# Shaping a minibinder for citrate lyase acyl carrier protein

The target is citrate lyase acyl carrier protein: MSKKCETAHAGTLESSDVFVRVIPVDTKGVEIELESSVEEIYGDAIRALVLETLKKMKIEGVKLIIQDKGALEYVIKARVQTAILRALGEDKPDWGVL

The starting binder is: SIDELLEIIRRDLKKYQSDPTFSKILLEAIILVLAPVFGIKISEKELKEFYKKVVEAETAEELYEVAKNLLRQFQ

This is the structural model for those sequences.
């Protein structure tokens, strides 16, 4: 983990939204705990989107708890990015990475 | 169509205007995820100009204008 990271979150549990919590962990890589109203059909796609988002941001050493209430892809991506930035204590993204 | 994409952007920027950090990140995500669906291909140069203007925007209305100015180049 190249940057100091704290527990943080973004989003809501409202319809068509997603709640994302970021928890720093000591292990390498990324752990994803997904609960989604559409998990049976789209769970693999959601996991892939989240992993791709974190890879582009070069983030490891975190566990994400994701509670999806039918959010569109761009909402999920944006909430994940926002939660990560908050976990890093940053309020401005590095747009070149996203 | 471009008009459809702009309406999505207007709606979402208004909905989330109380969270400026998320609103800016959301706008970028809309552009990257949805523009290809509408057949819009945005160059690296155009994206860098867009990012610069997003950083400078202070209101939801300013963010919408940034998006509109980018996308109207493809009409």
């Amino acid at each position: 983990m190249s940057k100091k990271c704290e527990t943080a979150h973004a989003g809501t549990l409202e319809s068509s939204d997603v709640f994302v919590r970021v928890i720093p962990v000591d292990t390498k890589g990324v752990e994803i705990e997904l609960e989604s109203s559409v998990e049976e059909i789209y769970g693999d796609a959601i996991r892939a989107l989240v992993l791709e988002t974190l890879k582009k941001m070069k983030i490891e050493g975190v566990k994400l708890i994701i509670q999806d209430k039918g959010a569109l892809e761009y909402v999920i991506k944006a909430r994940v990015q926002t939660a990560i930035l908050r976990a890093l204590g940053e309020d401005k993204p590095d747009w070149g990475v996203l | 169509s471009i008009d459809e994409l702009l309406e999505i952007i207007r709606r979402d920027l208004k909905k989330y205007q109380s969270d400026p950090t998320f609103s800016k990140i959301l706008l970028e995500a809309i552009i990257l995820v949805l523009a290809p669906v509408f057949g819009i291909k945005i160059s690296e140069k155009e994206l860098k100009e867009f990012y610069k203007k997003v950083v400078e925007a202070e209101t939801a209305e300013e963010l919408y204008e940034v998006a509109k100015n980018l996308l109207r180049q493809f009409q």

All structures and effects described here are computed predictions, plausible but untested by experiment.

## Along the target's helical face

What happens on changing the binder's isoleucine 25 to valine? Ile25, in the second helix, rests against the target's Ala78, Gln81, Thr82 and Leu85.

Prediction: The design ranks about level with the start, so Ile25 stays. Valine keeps Ala78 and Gln81 but loses the other two, suggesting that a smaller branched hydrophobe covers the essential surface.

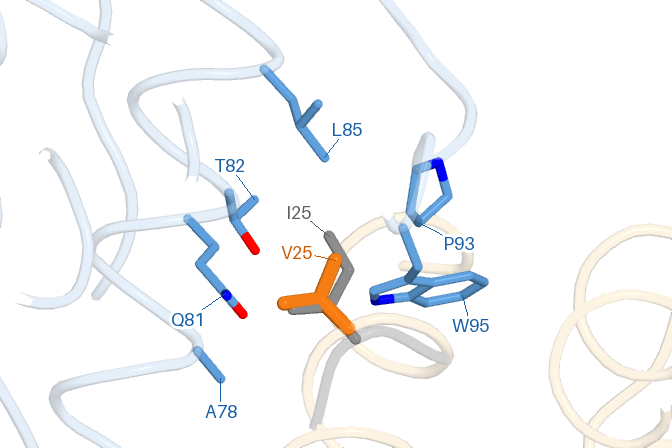
Isoleucine 25 to valine, with the old side chain gray, the new one orange, and target residues including Ala78 and Gln81 blue. Dashes in these pictures mark polar contacts in a single prediction; the text counts only contacts that most of the models share.

What about phenylalanine 22 to leucine? This ring on the binder's second helix lies against the target's Ala78, Arg79 and Thr82.

Prediction: The modelled interface deteriorates sharply, and the binder has no reliable placement. Leucine is hydrophobic too, so the ring's size and flat shape probably matter.

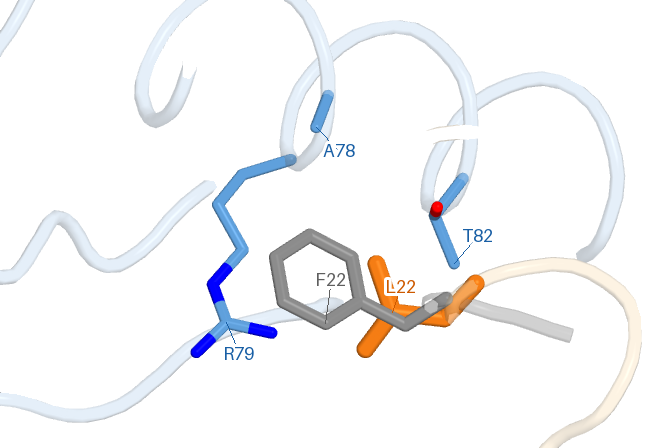
Phenylalanine 22 to leucine, beside the target's Ala78, Arg79 and Thr82.

And phenylalanine 22 to glycine, facing the same target residues?

Prediction: This also ranks far worse, with no dependable pose, and Phe22 stays. Glycine offers no side chain to bury and may loosen the helix.

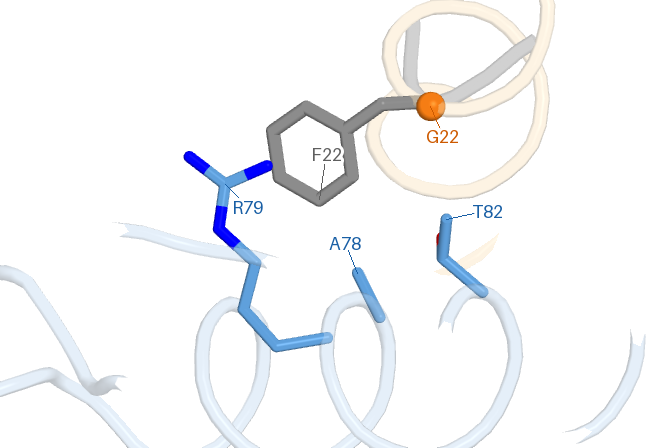
Phenylalanine 22 to glycine, with the target's Ala78, Arg79 and Thr82.

How does aspartate 19 to serine fare? From a binder loop, Asp19 forms a salt bridge with the target's Arg86.

Prediction: The mutation is expected to impair binding severely and is dropped. The pose is uncertain, but neutral serine cannot replace a charge pair that plausibly anchors this loop.

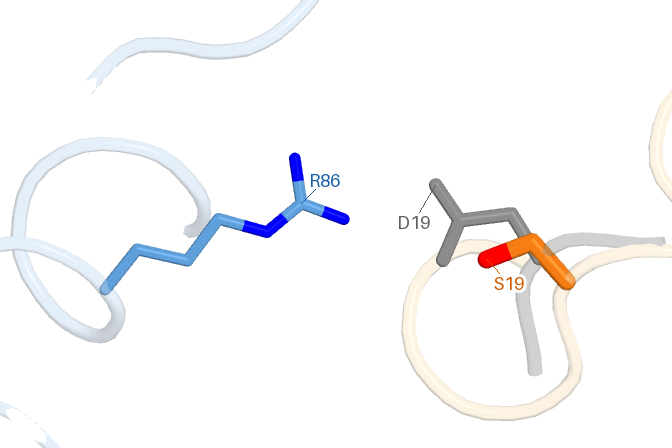
Aspartate 19 to serine, laid onto the earlier design's pose near the target's Arg86.

What follows from isoleucine 30 to tryptophan? The binder's Ile30, in the second helix, sits against the target's Tyr74.

Prediction: The design ranks far worse and cannot be placed with confidence, so Ile30 remains. Tryptophan may be too bulky for the space around Tyr74.

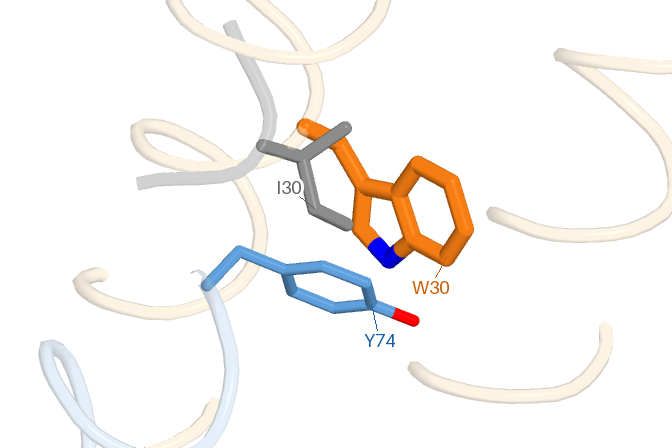
Isoleucine 30 to tryptophan, next to the target's Tyr74.

## Around the target's Trp95 loop

What if tyrosine 16 to leucine comes with lysine 24 to arginine? Tyr16, in the binder's first helix, grazes the target's Asp17 and Arg79, while Lys24, in the second, leans on the target's Trp95.

Prediction: The modelled interface deteriorates greatly, and neither mutation is kept. With no trustworthy pose and two simultaneous changes, the cause remains open.

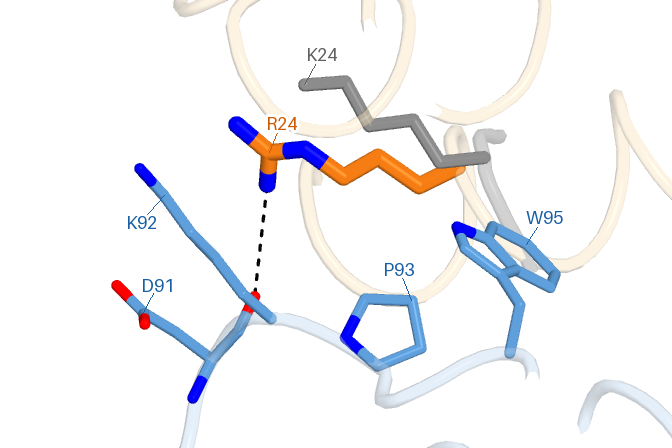
Lysine 24 to arginine, by the target's Asp91, Lys92, Pro93 and Trp95.

How about threonine 21 to lysine with lysine 24 to phenylalanine? On the binder's second helix, Thr21 just reaches the target's Asp91, and Lys24 meets its Trp95.

Prediction: The pair ranks worse and is set aside. Lys21 forms a salt bridge with Asp91 and a hydrogen bond to the target's Glu90 backbone, while Phe24 covers the target's Lys92, Pro93 and Trp95. Elsewhere, binder Arg11 gains a hydrogen bond to target Tyr74, and binder Phe22 loses target Thr82. The added contacts may not repay that disturbed packing.

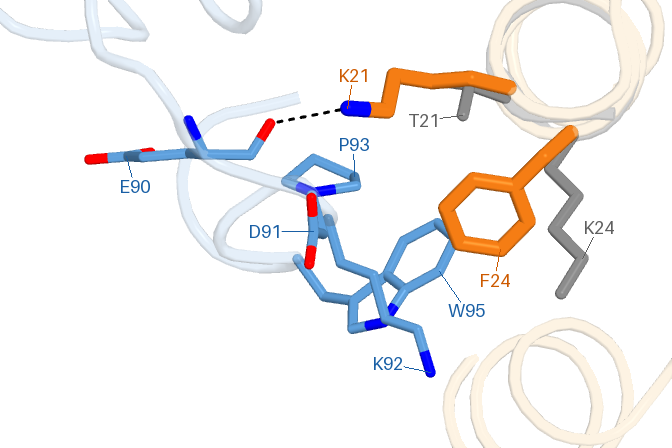
Threonine 21 to lysine and lysine 24 to phenylalanine, with target residues including Glu90, Asp91 and Trp95.

What does glutamate 28 to valine do? Glu28, in the binder's second helix, also lies against the target's Trp95.

Prediction: The modelled interface improves greatly, making this the best design so far. Val28 touches both Trp95 and the target's Leu98. This greasy patch probably suits a hydrophobic side chain better than a carboxylate, which is costly to shield from water.

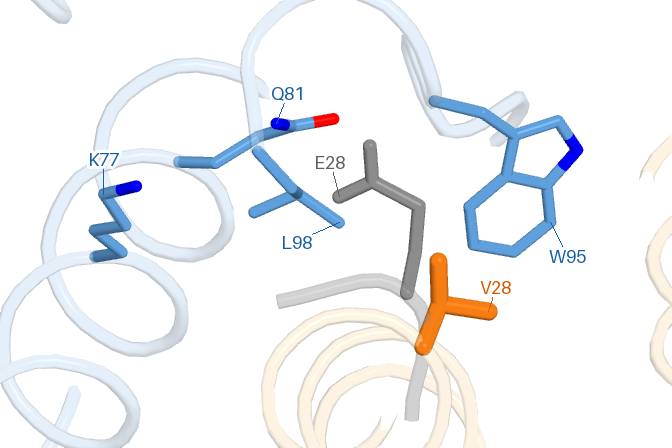
Glutamate 28 to valine, among the target's Lys77, Gln81, Trp95 and Leu98.

## The binder's first and third helices

With Val28 carried forward, what comes of isoleucine 8 to phenylalanine? Ile8, in the binder's first helix, only brushes the target's Tyr74.

Prediction: The design ranks worse, so Ile8 stays. The ring's contact with Tyr74 is still marginal, while binder Leu26 loses target Val75 and Ala78, and binder Leu34 loses Tyr74. The extra bulk may displace the second helix.

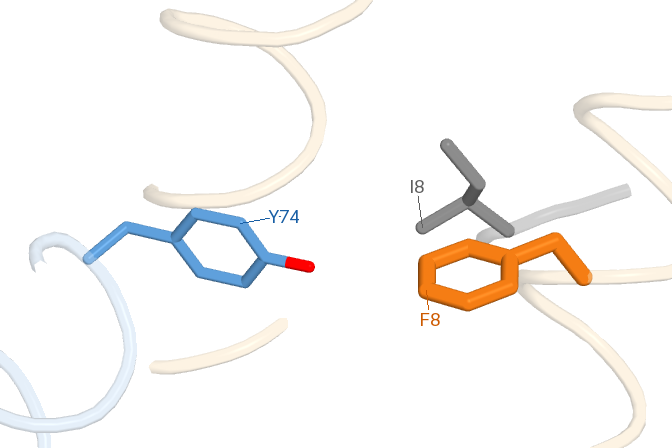
Isoleucine 8 to phenylalanine, near the target's Tyr74.

What about lysine 15 to arginine together with valine 55 to aspartate? In the best design so far, the binder's Lys15 (first helix) and Val55 (third helix) make only glancing contact with the target's Ser15 and Trp95, respectively.

Prediction: The pair is predicted to improve binding, and both mutations carry forward. Arg15 forms a salt bridge with the target's Glu14 and a hydrogen bond to its Ser15 backbone. Asp55 rests against Trp95 and hydrogen-bonds to it. Either set of polar contacts could explain the gain.

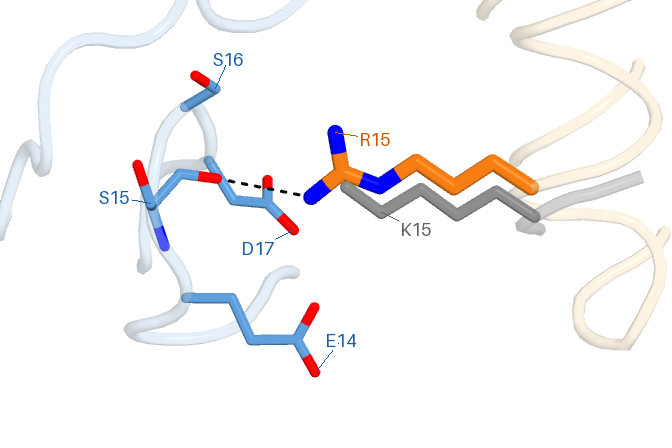
Lysine 15 to arginine, opposite the target's Glu14, Ser15, Ser16 and Asp17.

## Around the target's Ala78 and Tyr74

How does the interface respond to isoleucine 25 to arginine? The binder's Ile25 now sits among the target's Ala78, Gln81, Thr82, Pro93 and Trp95.

Prediction: The design ranks far worse and is dropped. Arginine loses Thr82 but hydrogen-bonds to Gln81, and both it and the binder's Val28 pick up the target's Leu98. Burying a charge in this largely nonpolar site likely costs more than those contacts return.

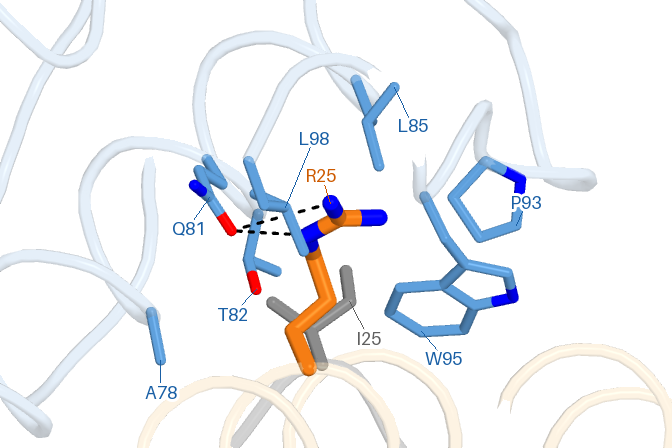
Isoleucine 25 to arginine, with target residues including Gln81, Trp95 and Leu98.

What happens with isoleucine 8 to valine, where the binder's side chain skims the target's Tyr74?

Prediction: The ranking is essentially unchanged, and Ile8 is retained. Valine is equally peripheral, so this position seems to accept trimming more readily than added bulk.

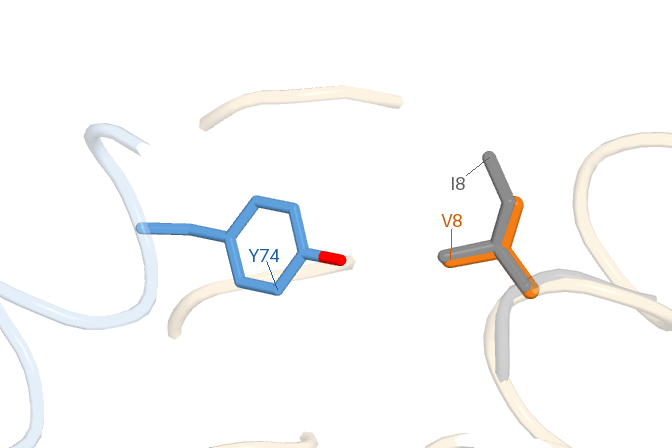
Isoleucine 8 to valine, beside the target's Tyr74.

What of arginine 15 to lysine plus leucine 26 to valine? The binder's Arg15 engages the target's Glu14 and Ser15, and Leu26, in its second helix, contacts the target's Tyr74, Val75 and Ala78.

Prediction: The modelled interface holds roughly steady, and neither mutation is adopted. Lys15 has no lasting target contact, and Val26 keeps only Tyr74 and Ala78. The lost interactions appear dispensable.

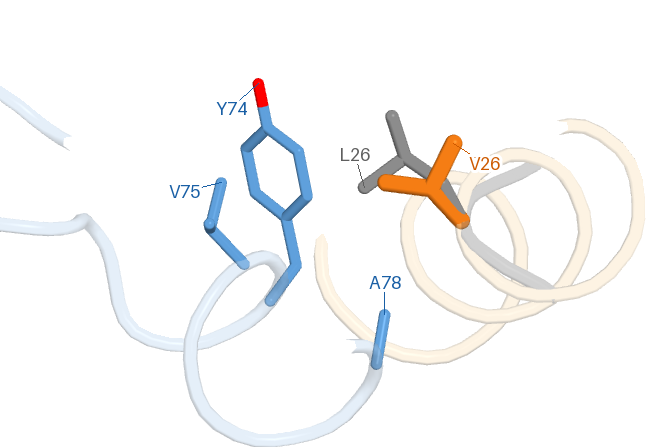
Leucine 26 to valine, facing the target's Tyr74, Val75 and Ala78.

How does isoleucine 25 to alanine compare? The binder's Ile25 spans the target's helix at Ala78, Gln81 and Thr82 and its loop at Pro93 and Trp95.

Prediction: Modelled binding is greatly impaired, so Ile25 stays. Alanine reaches only Ala78 and Trp95. The binder's Thr21 and Tyr51 gain target Thr82 and Gly96, respectively, but its Arg15 loses the backbone hydrogen bond and its Asp55 no longer nestles against Trp95. Alanine probably leaves a hollow that valine is large enough to fill.

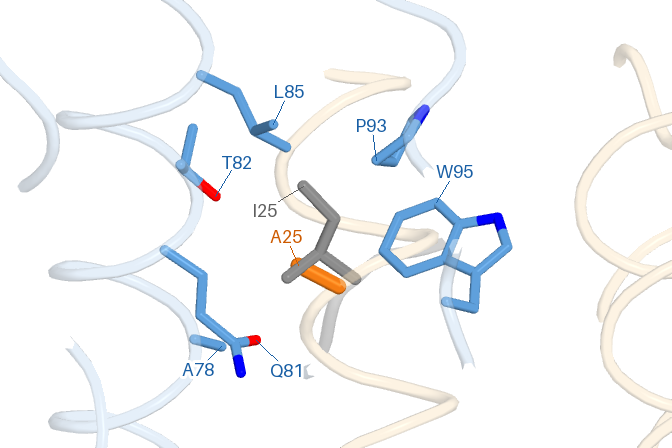
Isoleucine 25 to alanine, with target residues including Ala78, Thr82 and Trp95.

And leucine 26 to phenylalanine, where the binder meets the target's Tyr74, Val75 and Ala78?

Prediction: The design ranks about the same, and Leu26 remains. Phe26 touches only Tyr74, and the binder's Asp12 loses its hydrogen bond to that residue. Contact with Tyr74, shared by all three side chains tried here, may be enough.

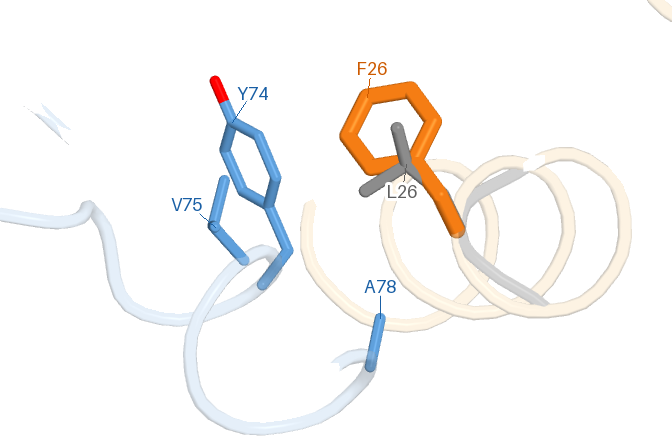
Leucine 26 to phenylalanine, by the target's Tyr74, Val75 and Ala78.

## The target's loops on either side of the helix

What is the effect of threonine 21 to phenylalanine? In the best design so far, the binder's Thr21 makes faint contact with the target's Arg86.

Prediction: The modelled interface improves, and Phe21 is carried forward. Its ring settles against the target's Thr82, Leu85, Arg86, Asp91 and Pro93, probably filling a space between helix and loop that threonine leaves open.

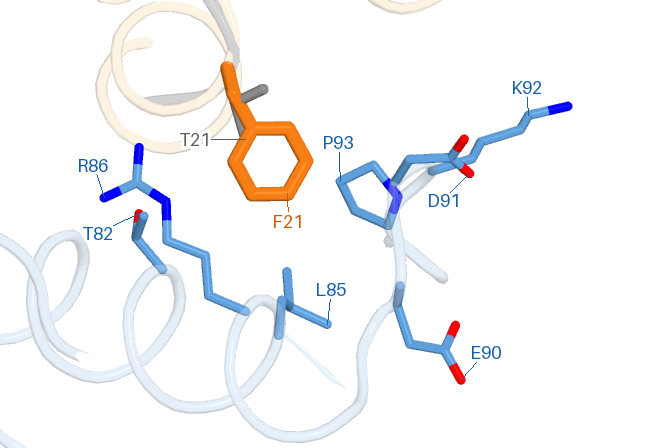
Threonine 21 to phenylalanine, among target residues including Thr82, Leu85, Arg86 and Pro93.

What if arginine 15 to isoleucine accompanies tyrosine 51 to isoleucine? The binder's Arg15 bonds with the target's Glu14 and Ser15, while Tyr51, in its third helix, lies against the target's Trp95.

Prediction: The combination ranks worse and is not kept. Ile15 makes no stable target contact, while Ile51 still touches Trp95. An aromatic ring may suit tryptophan better, though this design cannot separate the two mutations.

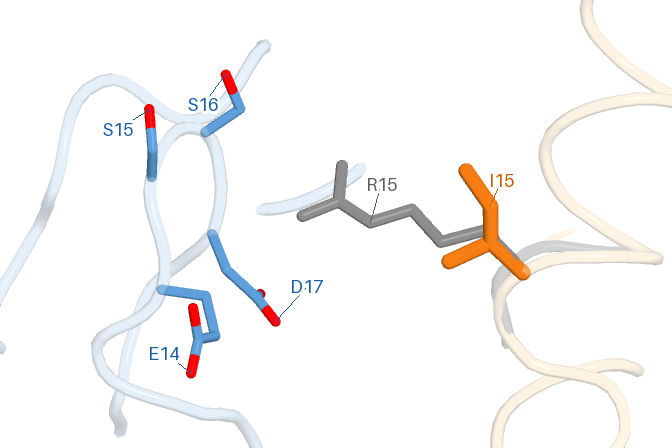
Arginine 15 to isoleucine, near the target's Glu14 through Asp17.

What does arginine 15 to leucine do alone, at the same binder position opposite the target's Glu14 and Ser15?

Prediction: Expected binding hardly changes, and Arg15 stays. Leucine loses both polar interactions, apparently at little cost. This hints that the binder's positions 55 and 51 drive the earlier paired gain and loss, although neither is mutated alone.

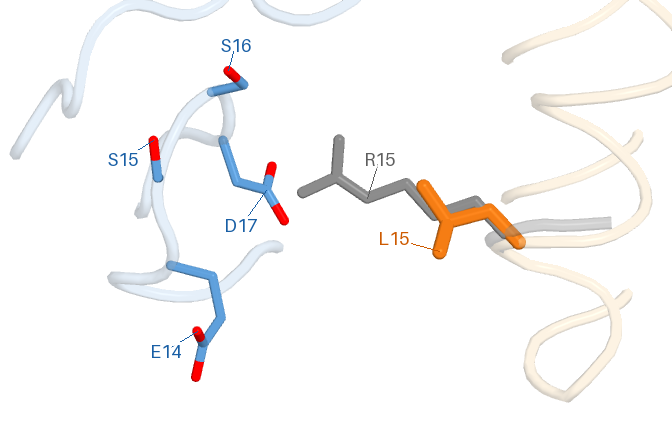
Arginine 15 to leucine, with the target's Glu14 through Asp17.

How do isoleucine 25 to histidine and valine 28 to asparagine fare together? Both binder residues touch the target's Trp95, and Ile25 also meets its Ala78, Gln81, Thr82 and Pro93.

Prediction: The modelled interface deteriorates, and the pair is dropped. His25 trades Thr82 and Pro93 for the target's Leu85, while Asn28 stays on Trp95. Binder Ala29 gains target Tyr74, and binder Asp55 loses its packing against Trp95. More polar side chains probably match this hydrophobic area less well, but their separate effects are unknown.

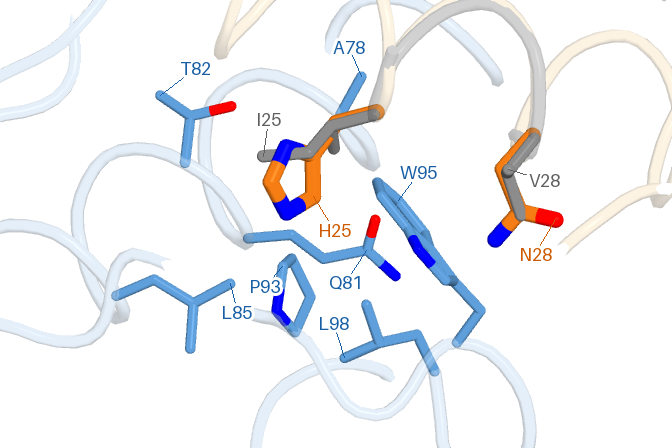
Isoleucine 25 to histidine and valine 28 to asparagine, with target residues including Ala78, Leu85 and Trp95.

## The whole interface

The best design overall is: SIDELLEIIRRDLKRYQSDPFFSKILLVAIILVLAPVFGIKISEKELKEFYKKVDEAETAEELYEVAKNLLRQFQ

It ranks far better than the start and has a confidently predicted interface. It carries lysine 15 to arginine, threonine 21 to phenylalanine, glutamate 28 to valine and valine 55 to aspartate.

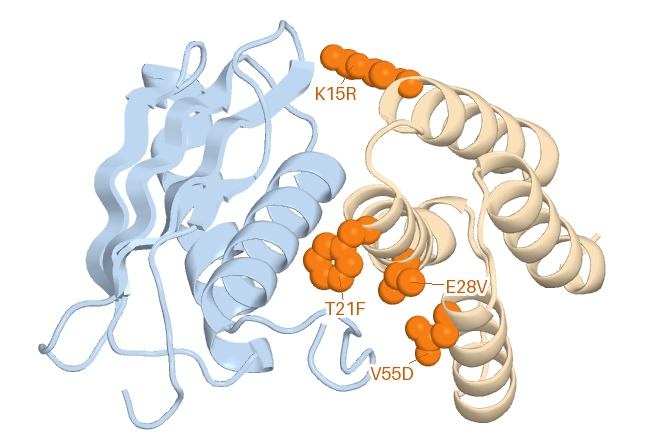
The final complex, with the target pale blue, the binder pale orange, and side chains that differ from the start as orange spheres.

The predictions favor a binder whose second helix lays a hydrophobic face across the target's helix and Trp95 loop. That means aromatic rings at binder positions 21 and 22, isoleucine or valine at 25, and a compact hydrophobe at 28. Around this core, they favor the binder's Asp19 opposite target Arg86, its Ile30 against target Tyr74 and, less certainly, its Tyr51 and Asp55 beside target Trp95. Binder positions 15 and 26 appear more forgiving.

The binder changes to avoid are extra bulk at 8 or 30, loss of the ring at 22 or the charge at 19, a charged or tiny side chain at 25, and probably polar residues at 25 and 28. Matching the local shape and chemistry seems to matter more than simply adding contacts.